Designing a nanobody against the ribonuclease VapC

A helical phenylalanine, flanked by a tyrosine and a second phenylalanine, marks this site on the ribonuclease VapC from Emticicia. The binder is a nanobody of 117 residues. All structures and binding outcomes here come from computer prediction, with nothing measured.

Target sequence: MVLLDTNVIIGYIRKDVSCPPERFISIITVGELKAFSIKSKWGAEKRLRLNKYLQTLQVLDIDEKISDIYAEIDAFSQGLHPEKKLTISSRNMGKNDLWIAATAYFFDIPLQTTDNDFDHLTEFGLKLDKASL

Starting nanobody: QVQLVESGGGLVQPGGSLRLSCAASRSIDDDTNVGWYRQAPGKERESVASHVASGITLYADSVKGRFTISRDNAKNTVYLQMNSLKPEDTAVYYCTTRGLLSKDRSWGQGTQVTVSS

Numbering runs sequentially along each chain, without an antibody numbering scheme. At the start, the binder's CDR2 loop lies against the target's Phe106 and Phe107, CDR1 reaches its Lys65, and CDR3 meets its Ile69, Tyr105 and Asp108. Each trial alters the incumbent, the best design so far.

1. Does a variant with three CDR3 substitutions, leucine 100 to tyrosine, serine 102 to aspartate and lysine 103 to arginine, at least equal the starting design? Yes, it is predicted to surpass it. Tyr100 keeps leucine's packing on the target's Lys65, Ile69 and Phe106, and its hydroxyl adds a hydrogen bond to Asp68. Asp102 retains serine's backbone bond to the target's Tyr105. Where lysine only grazed the surface, Arg103 hydrogen-bonds to the target's Tyr105 and Glu123 backbone and rests on Phe124 and Gly125. The credit cannot be divided, and all three substitutions enter the incumbent.

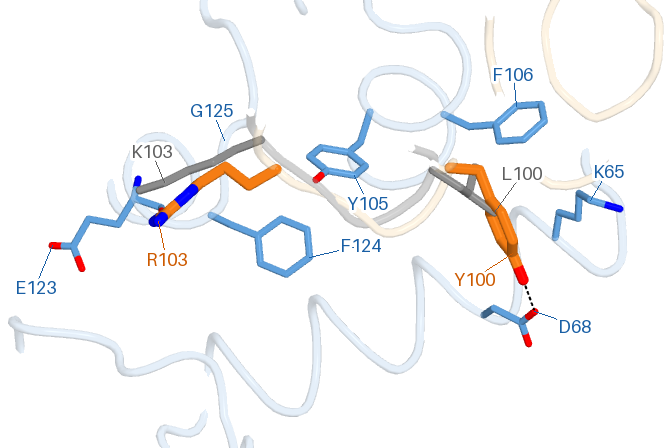
Leucine 100 to tyrosine and lysine 103 to arginine, with old side chains gray, new ones orange, and target residues including Asp68, Tyr105 and Glu123 blue. Each close-up shows one of several predicted models, with close polar atoms joined by dashes; the text follows the consensus of the predictions, so the two can differ.

2. Does changing CDR3 leucine 101 to tyrosine damage binding? It does; predicted binding suffers badly. Leucine lay against the target's Asp68 and Ile69, with a backbone hydrogen bond to Lys84. Tyrosine holds no lasting contact, and CDR2 loses some packing on the target's Phe106. The rigid ring may not fit here.

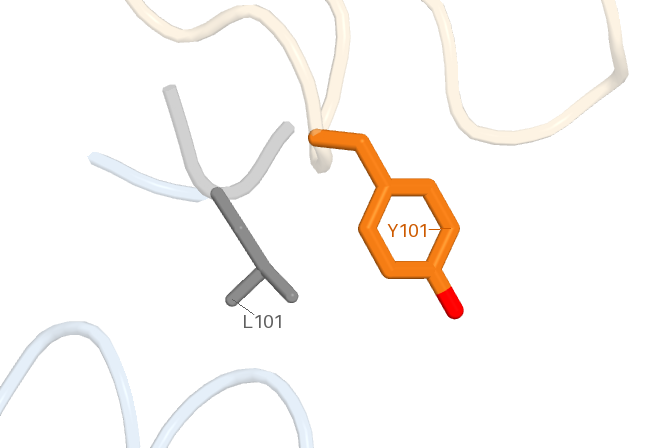
Leucine 101 to tyrosine, with the old binder overlaid on the new pose and no target residue near enough to draw.

3. Does tyrosine 100 to arginine compromise binding relative to the incumbent? Yes, severely, according to the prediction. Arginine forms a salt bridge with the target's Asp68 and still touches Lys65 and Phe106, but it gives up packing on Asp68 and Ile69. A charge pair seems a poor trade for covering this partly hydrophobic patch, especially beside a positive lysine.

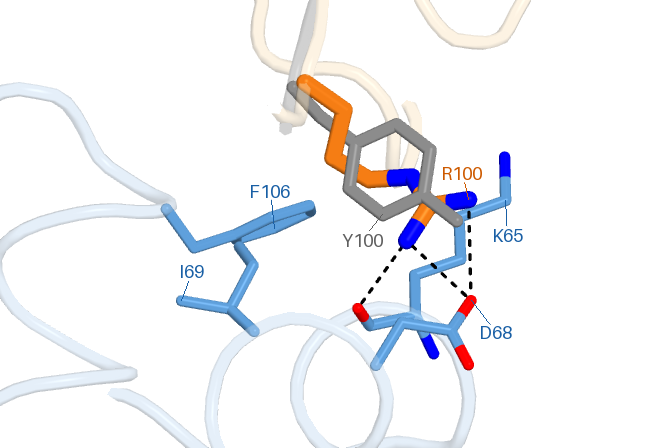
Tyrosine 100 to arginine beside the target's Lys65, Asp68, Ile69 and Phe106.

4. Is the variant with CDR2 valine 52 to phenylalanine a stronger or weaker binder than the incumbent? Stronger, as modelled. Both side chains sit on the target's Phe106 and Phe107, but the larger ring probably covers that aromatic pair more fully. The backbone of binder Leu101 also gains a hydrogen bond to the target's Tyr105. Phe52 is carried forward.

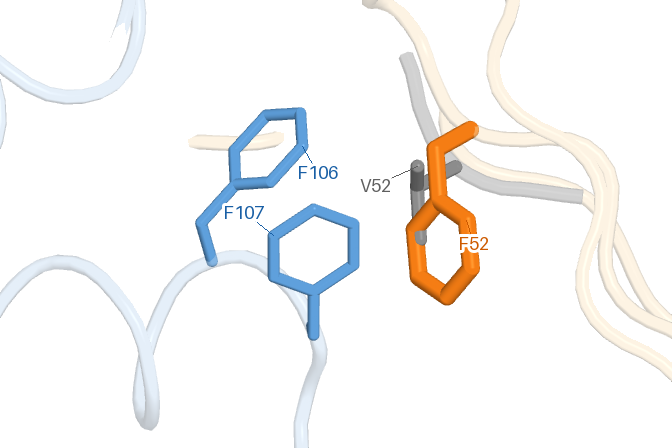
Valine 52 to phenylalanine beside the target's Phe106 and Phe107.

5. With Phe52 in place, does leucine 101 to tyrosine meet the incumbent's standard? No, it is predicted to fall far short. Leucine touched the target's Asp68 and Ile69 and bonded to Tyr105, whereas the variant cannot be placed reliably on the target. Tyrosine has now fared poorly here in two backgrounds.

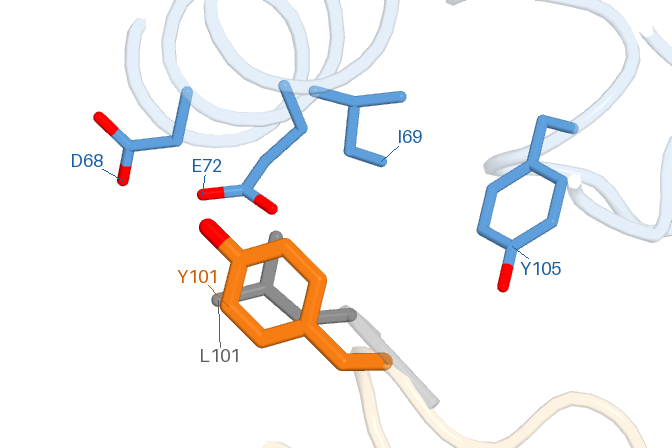
Leucine 101 to tyrosine near the target's Asp68, Ile69, Glu72 and Tyr105.

6. Is binding harmed by changing CDR3 arginine 98 to isoleucine? It is; computed binding drops sharply. Arginine hydrogen-bonded to the backbone of the target's Tyr105 and Phe106 and lay against Tyr105 and Asp108. Isoleucine, short and nonpolar, replaces none of this. Binder residues 101 and 102 also lose their bonds to Tyr105, suggesting that arginine helps position the loop.

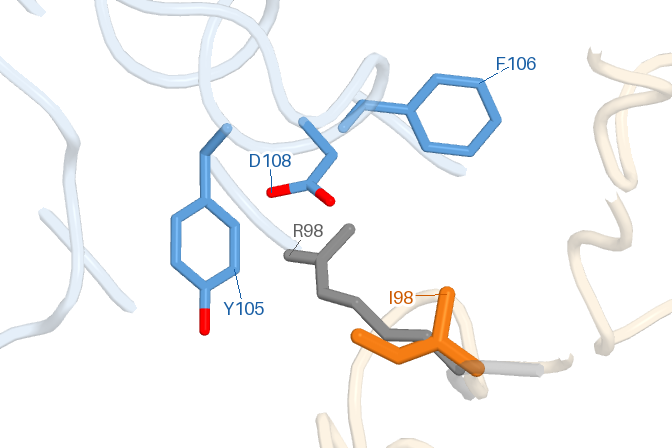
Arginine 98 to isoleucine near the target's Tyr105, Phe106 and Asp108.

7. Do tyrosine 100 to leucine, leucine 101 to asparagine and aspartate 102 to tyrosine together compromise binding? Yes, the predicted loss is large. The original CDR3 residues spanned the target's Lys65, Asp68, Ile69, Tyr105 and Phe106, but the variant has no trustworthy binding arrangement to compare. No single substitution can be blamed.

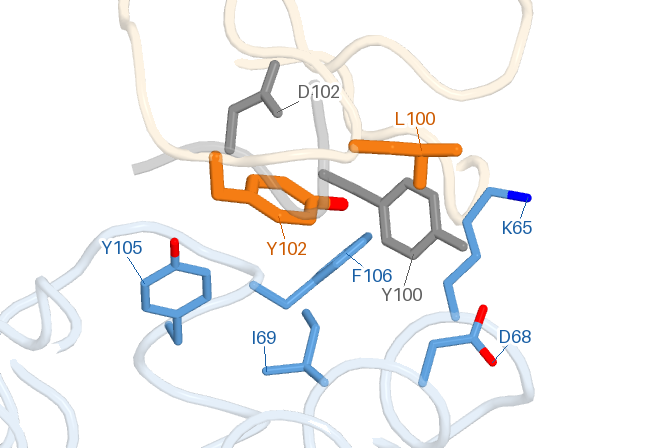
Tyrosine 100 to leucine and aspartate 102 to tyrosine, with the variant overlaid on the earlier design's pose near the target's Asp68, Ile69 and Tyr105.

8. Does arginine 103 to tyrosine make a stronger or weaker binder? Much weaker, in the prediction. Tyrosine rests on the target's Phe124 but loses the hydrogen bonds to Tyr105 and the Glu123 backbone, along with the contact at Gly125. Arginine's long reach and hydrogen-bond donors apparently matter more here than aromatic packing.

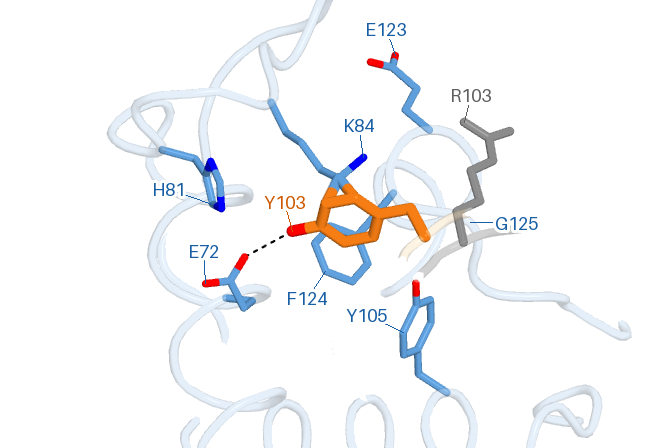
Arginine 103 to tyrosine near the target's Tyr105, Glu123, Phe124 and Gly125.

9. Is the leucine 101 to methionine variant at least as good as the incumbent? Yes, it is expected to roughly match it. Methionine keeps the contact with the target's Asp68 and the backbone bond to Tyr105, while exchanging Ile69 for Glu72. A flexible nonpolar chain seems to fit where tyrosine's ring does not. With no clear gain, Leu101 stays.

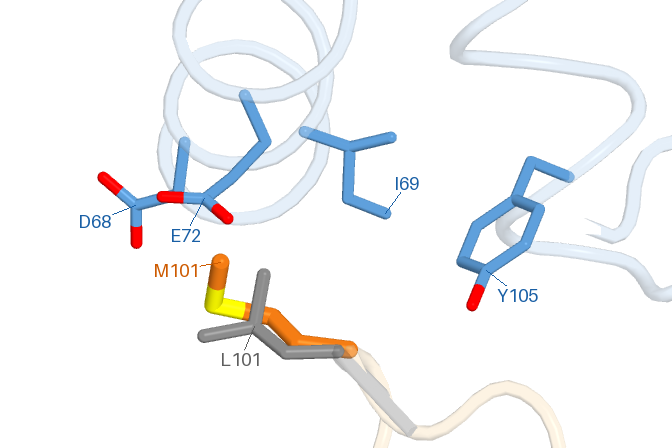
Leucine 101 to methionine beside the target's Asp68, Ile69, Glu72 and Tyr105.

10. Does CDR3 arginine 105 to lysine damage binding? It doesn't; predicted binding is stable. Lysine preserves the salt bridge to the target's Asp108, although it loses the packing there and sits near the target's positive Lys127. Either basic residue appears to serve, and the incumbent keeps arginine.

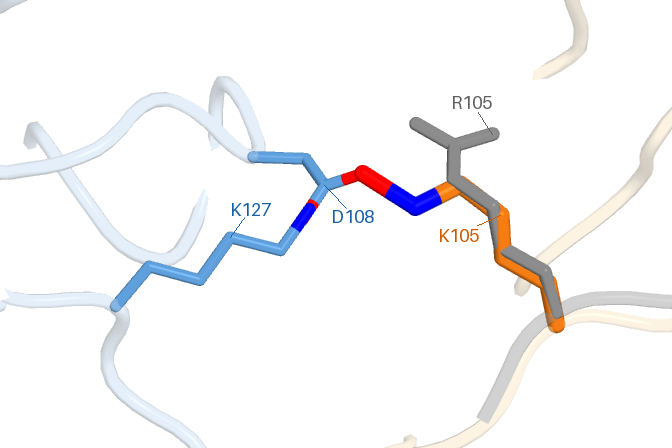
Arginine 105 to lysine near the target's Asp108 and Lys127.

11. Does CDR1 asparagine 33 to tryptophan compromise binding? Yes, heavily, as computed. Asparagine's small amide hydrogen-bonded to the backbone of the target's Phe106, while tryptophan finds no stable contact. Despite the aromatic surface nearby, this position probably calls for a compact polar group.

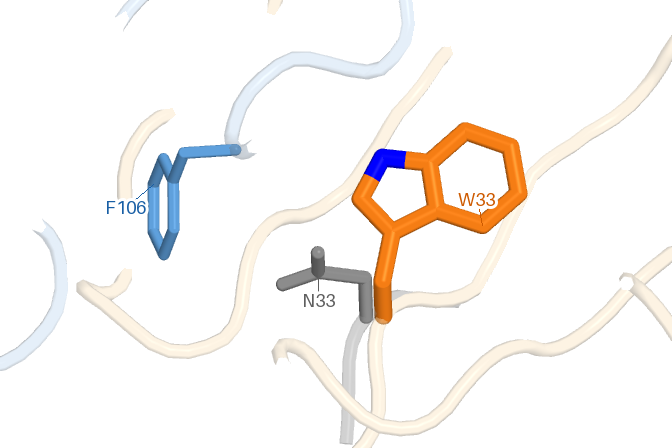
Asparagine 33 to tryptophan near the target's Phe106.

12. Is the arginine 98 to tyrosine variant stronger or weaker than the incumbent? Weaker by prediction, though the drop is smaller than with isoleucine. Tyrosine only brushes the target's Asp108 and loses the bonds to the backbone of Tyr105 and Phe106. Binder residues 101 and 102 again lose their bonds to Tyr105. Both replacements point to a need for arginine's guanidinium group.

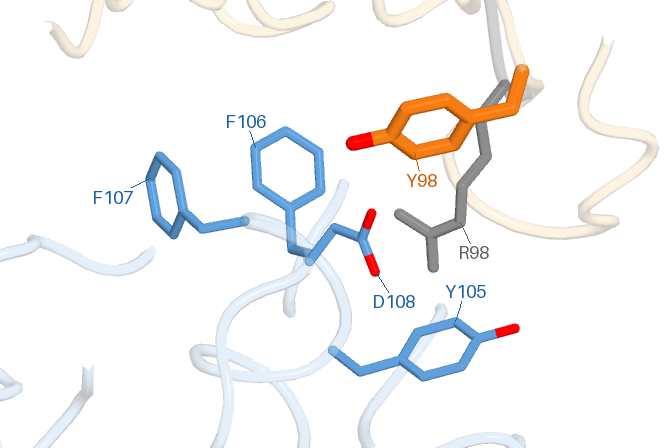
Arginine 98 to tyrosine near the target's Tyr105, Phe106, Phe107 and Asp108.

13. Can CDR2 serine 54 to asparagine hold its own against the incumbent? Yes, and it is predicted to do better. Asparagine keeps serine's contact with the target's Phe106 and adds a hydrogen bond to Asp63, plausibly because its amide reaches farther. The backbone of binder Asp30 also regains a bond to the target's Lys65. Asn54 joins the incumbent.

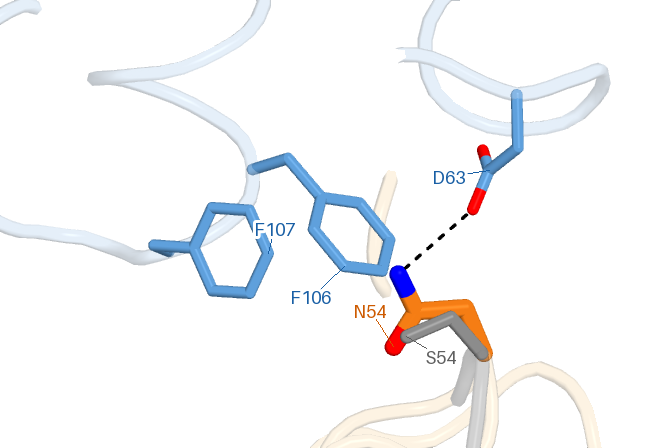
Serine 54 to asparagine beside the target's Asp63, Phe106 and Phe107.

14. Do tyrosine 100 to serine, arginine 103 to asparagine and arginine 105 to leucine damage binding? They do; modelled binding suffers greatly. Ser100 retains only the target's Phe106. Asn103 touches the target's Tyr105 but loses arginine's hydrogen bonds, and Leu105 cannot form the salt bridge with Asp108. Each loss could contribute, and this trial does not separate them.

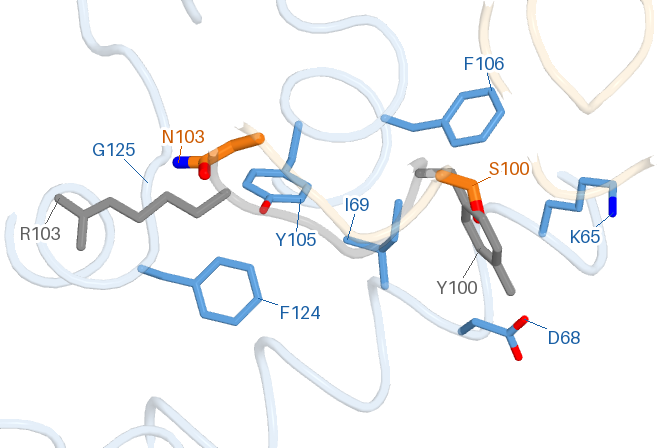
Tyrosine 100 to serine and arginine 103 to asparagine near the target's Asp68, Ile69, Tyr105 and Phe106.

15. Does CDR2 tyrosine 59 to arginine compromise binding? No, the variant is predicted to be about level with the incumbent. Both side chains merely skim the target's Met1, so the position probably contributes little. Tyr59 stays.

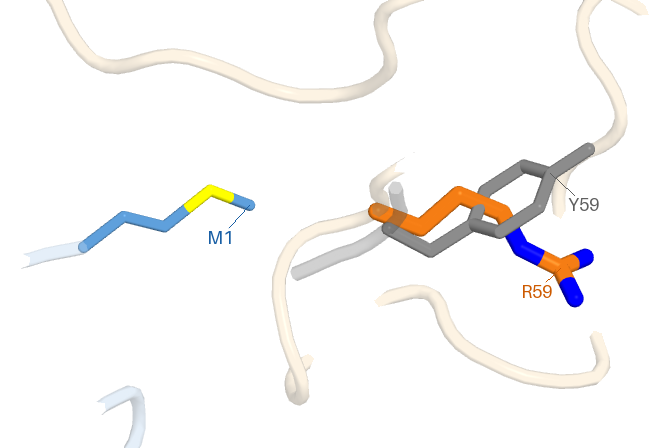
Tyrosine 59 to arginine near the target's Met1.

16. Do aspartate 30 to glutamine and aspartate 31 to leucine in CDR1, with aspartate 102 to isoleucine in CDR3, give a stronger or weaker binder? A far weaker one, as predicted. The target's Lys65 loses its hydrogen bond to the backbone of residue 30 and its salt bridge with residue 31. Ile102 gives up the bond to the target's Tyr105 and leans on Lys84 and Phe124 instead. That packing seems not to repay the lost polar contacts, though individual effects are unresolved.

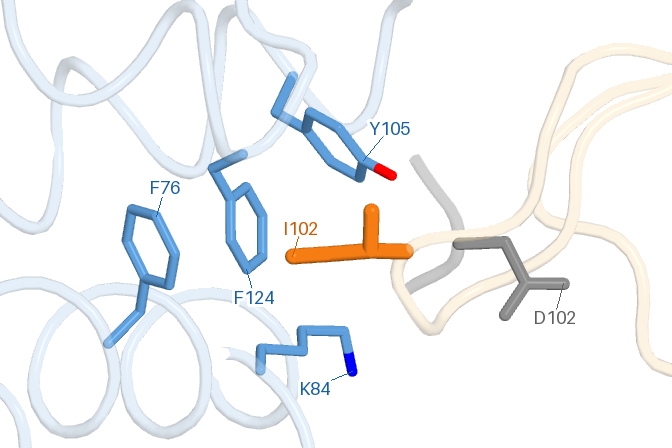
Aspartate 102 to isoleucine, with the old binder overlaid on the new pose near the target's Phe76, Lys84, Tyr105 and Phe124.

The best design overall comes from trial 13 and carries Phe52, Asn54, Tyr100, Asp102 and Arg103. Its interface is modelled with confidence, and it is predicted to bind far better than the starting nanobody.

Final nanobody: QVQLVESGGGLVQPGGSLRLSCAASRSIDDDTNVGWYRQAPGKERESVASHFANGITLYADSVKGRFTISRDNAKNTVYLQMNSLKPEDTAVYYCTTRGYLDRDRSWGQGTQVTVSS

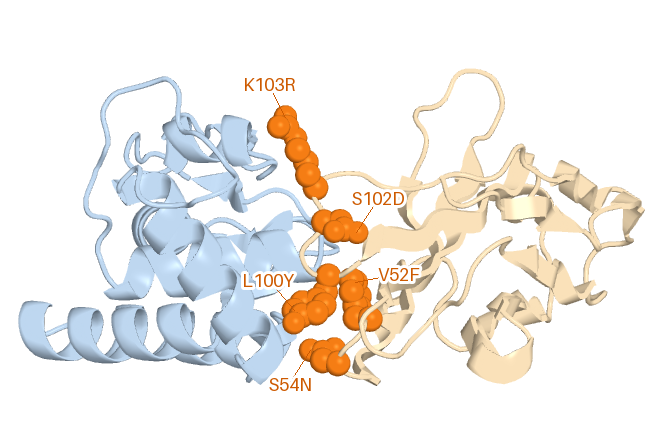
The whole final complex, with the target pale blue, the binder pale orange and side chains that differ from the start as orange spheres.

The predictions favor a binder that covers the target's aromatic patch and hydrogen-bonds around its edge. Over the target's Phe106 and Phe107, they favor phenylalanine at binder position 52, with asparagine at 54 reaching the target's Asp63. Along the helix bearing the target's Lys65, Asp68 and Ile69, they favor tyrosine at 100 and leucine or methionine at 101.

The target's backbone at Tyr105, Phe106 and Glu123 is best served, in these models, by the binder's Asn33, Arg98 and Arg103. The preferred designs also pair binder Asp31 with the target's Lys65, and arginine or lysine at 105 with the target's Asp108, although neither charge was removed on its own. Binder position 59 appears more tolerant.

The predictions argue against tyrosine at 101, arginine at 100, and exchanging the hydrogen-bonding side chains at 33, 98 or 103 for hydrophobic or aromatic ones. Added bulk is favored where it builds on existing packing, and disfavored where it displaces a bond to the target's backbone.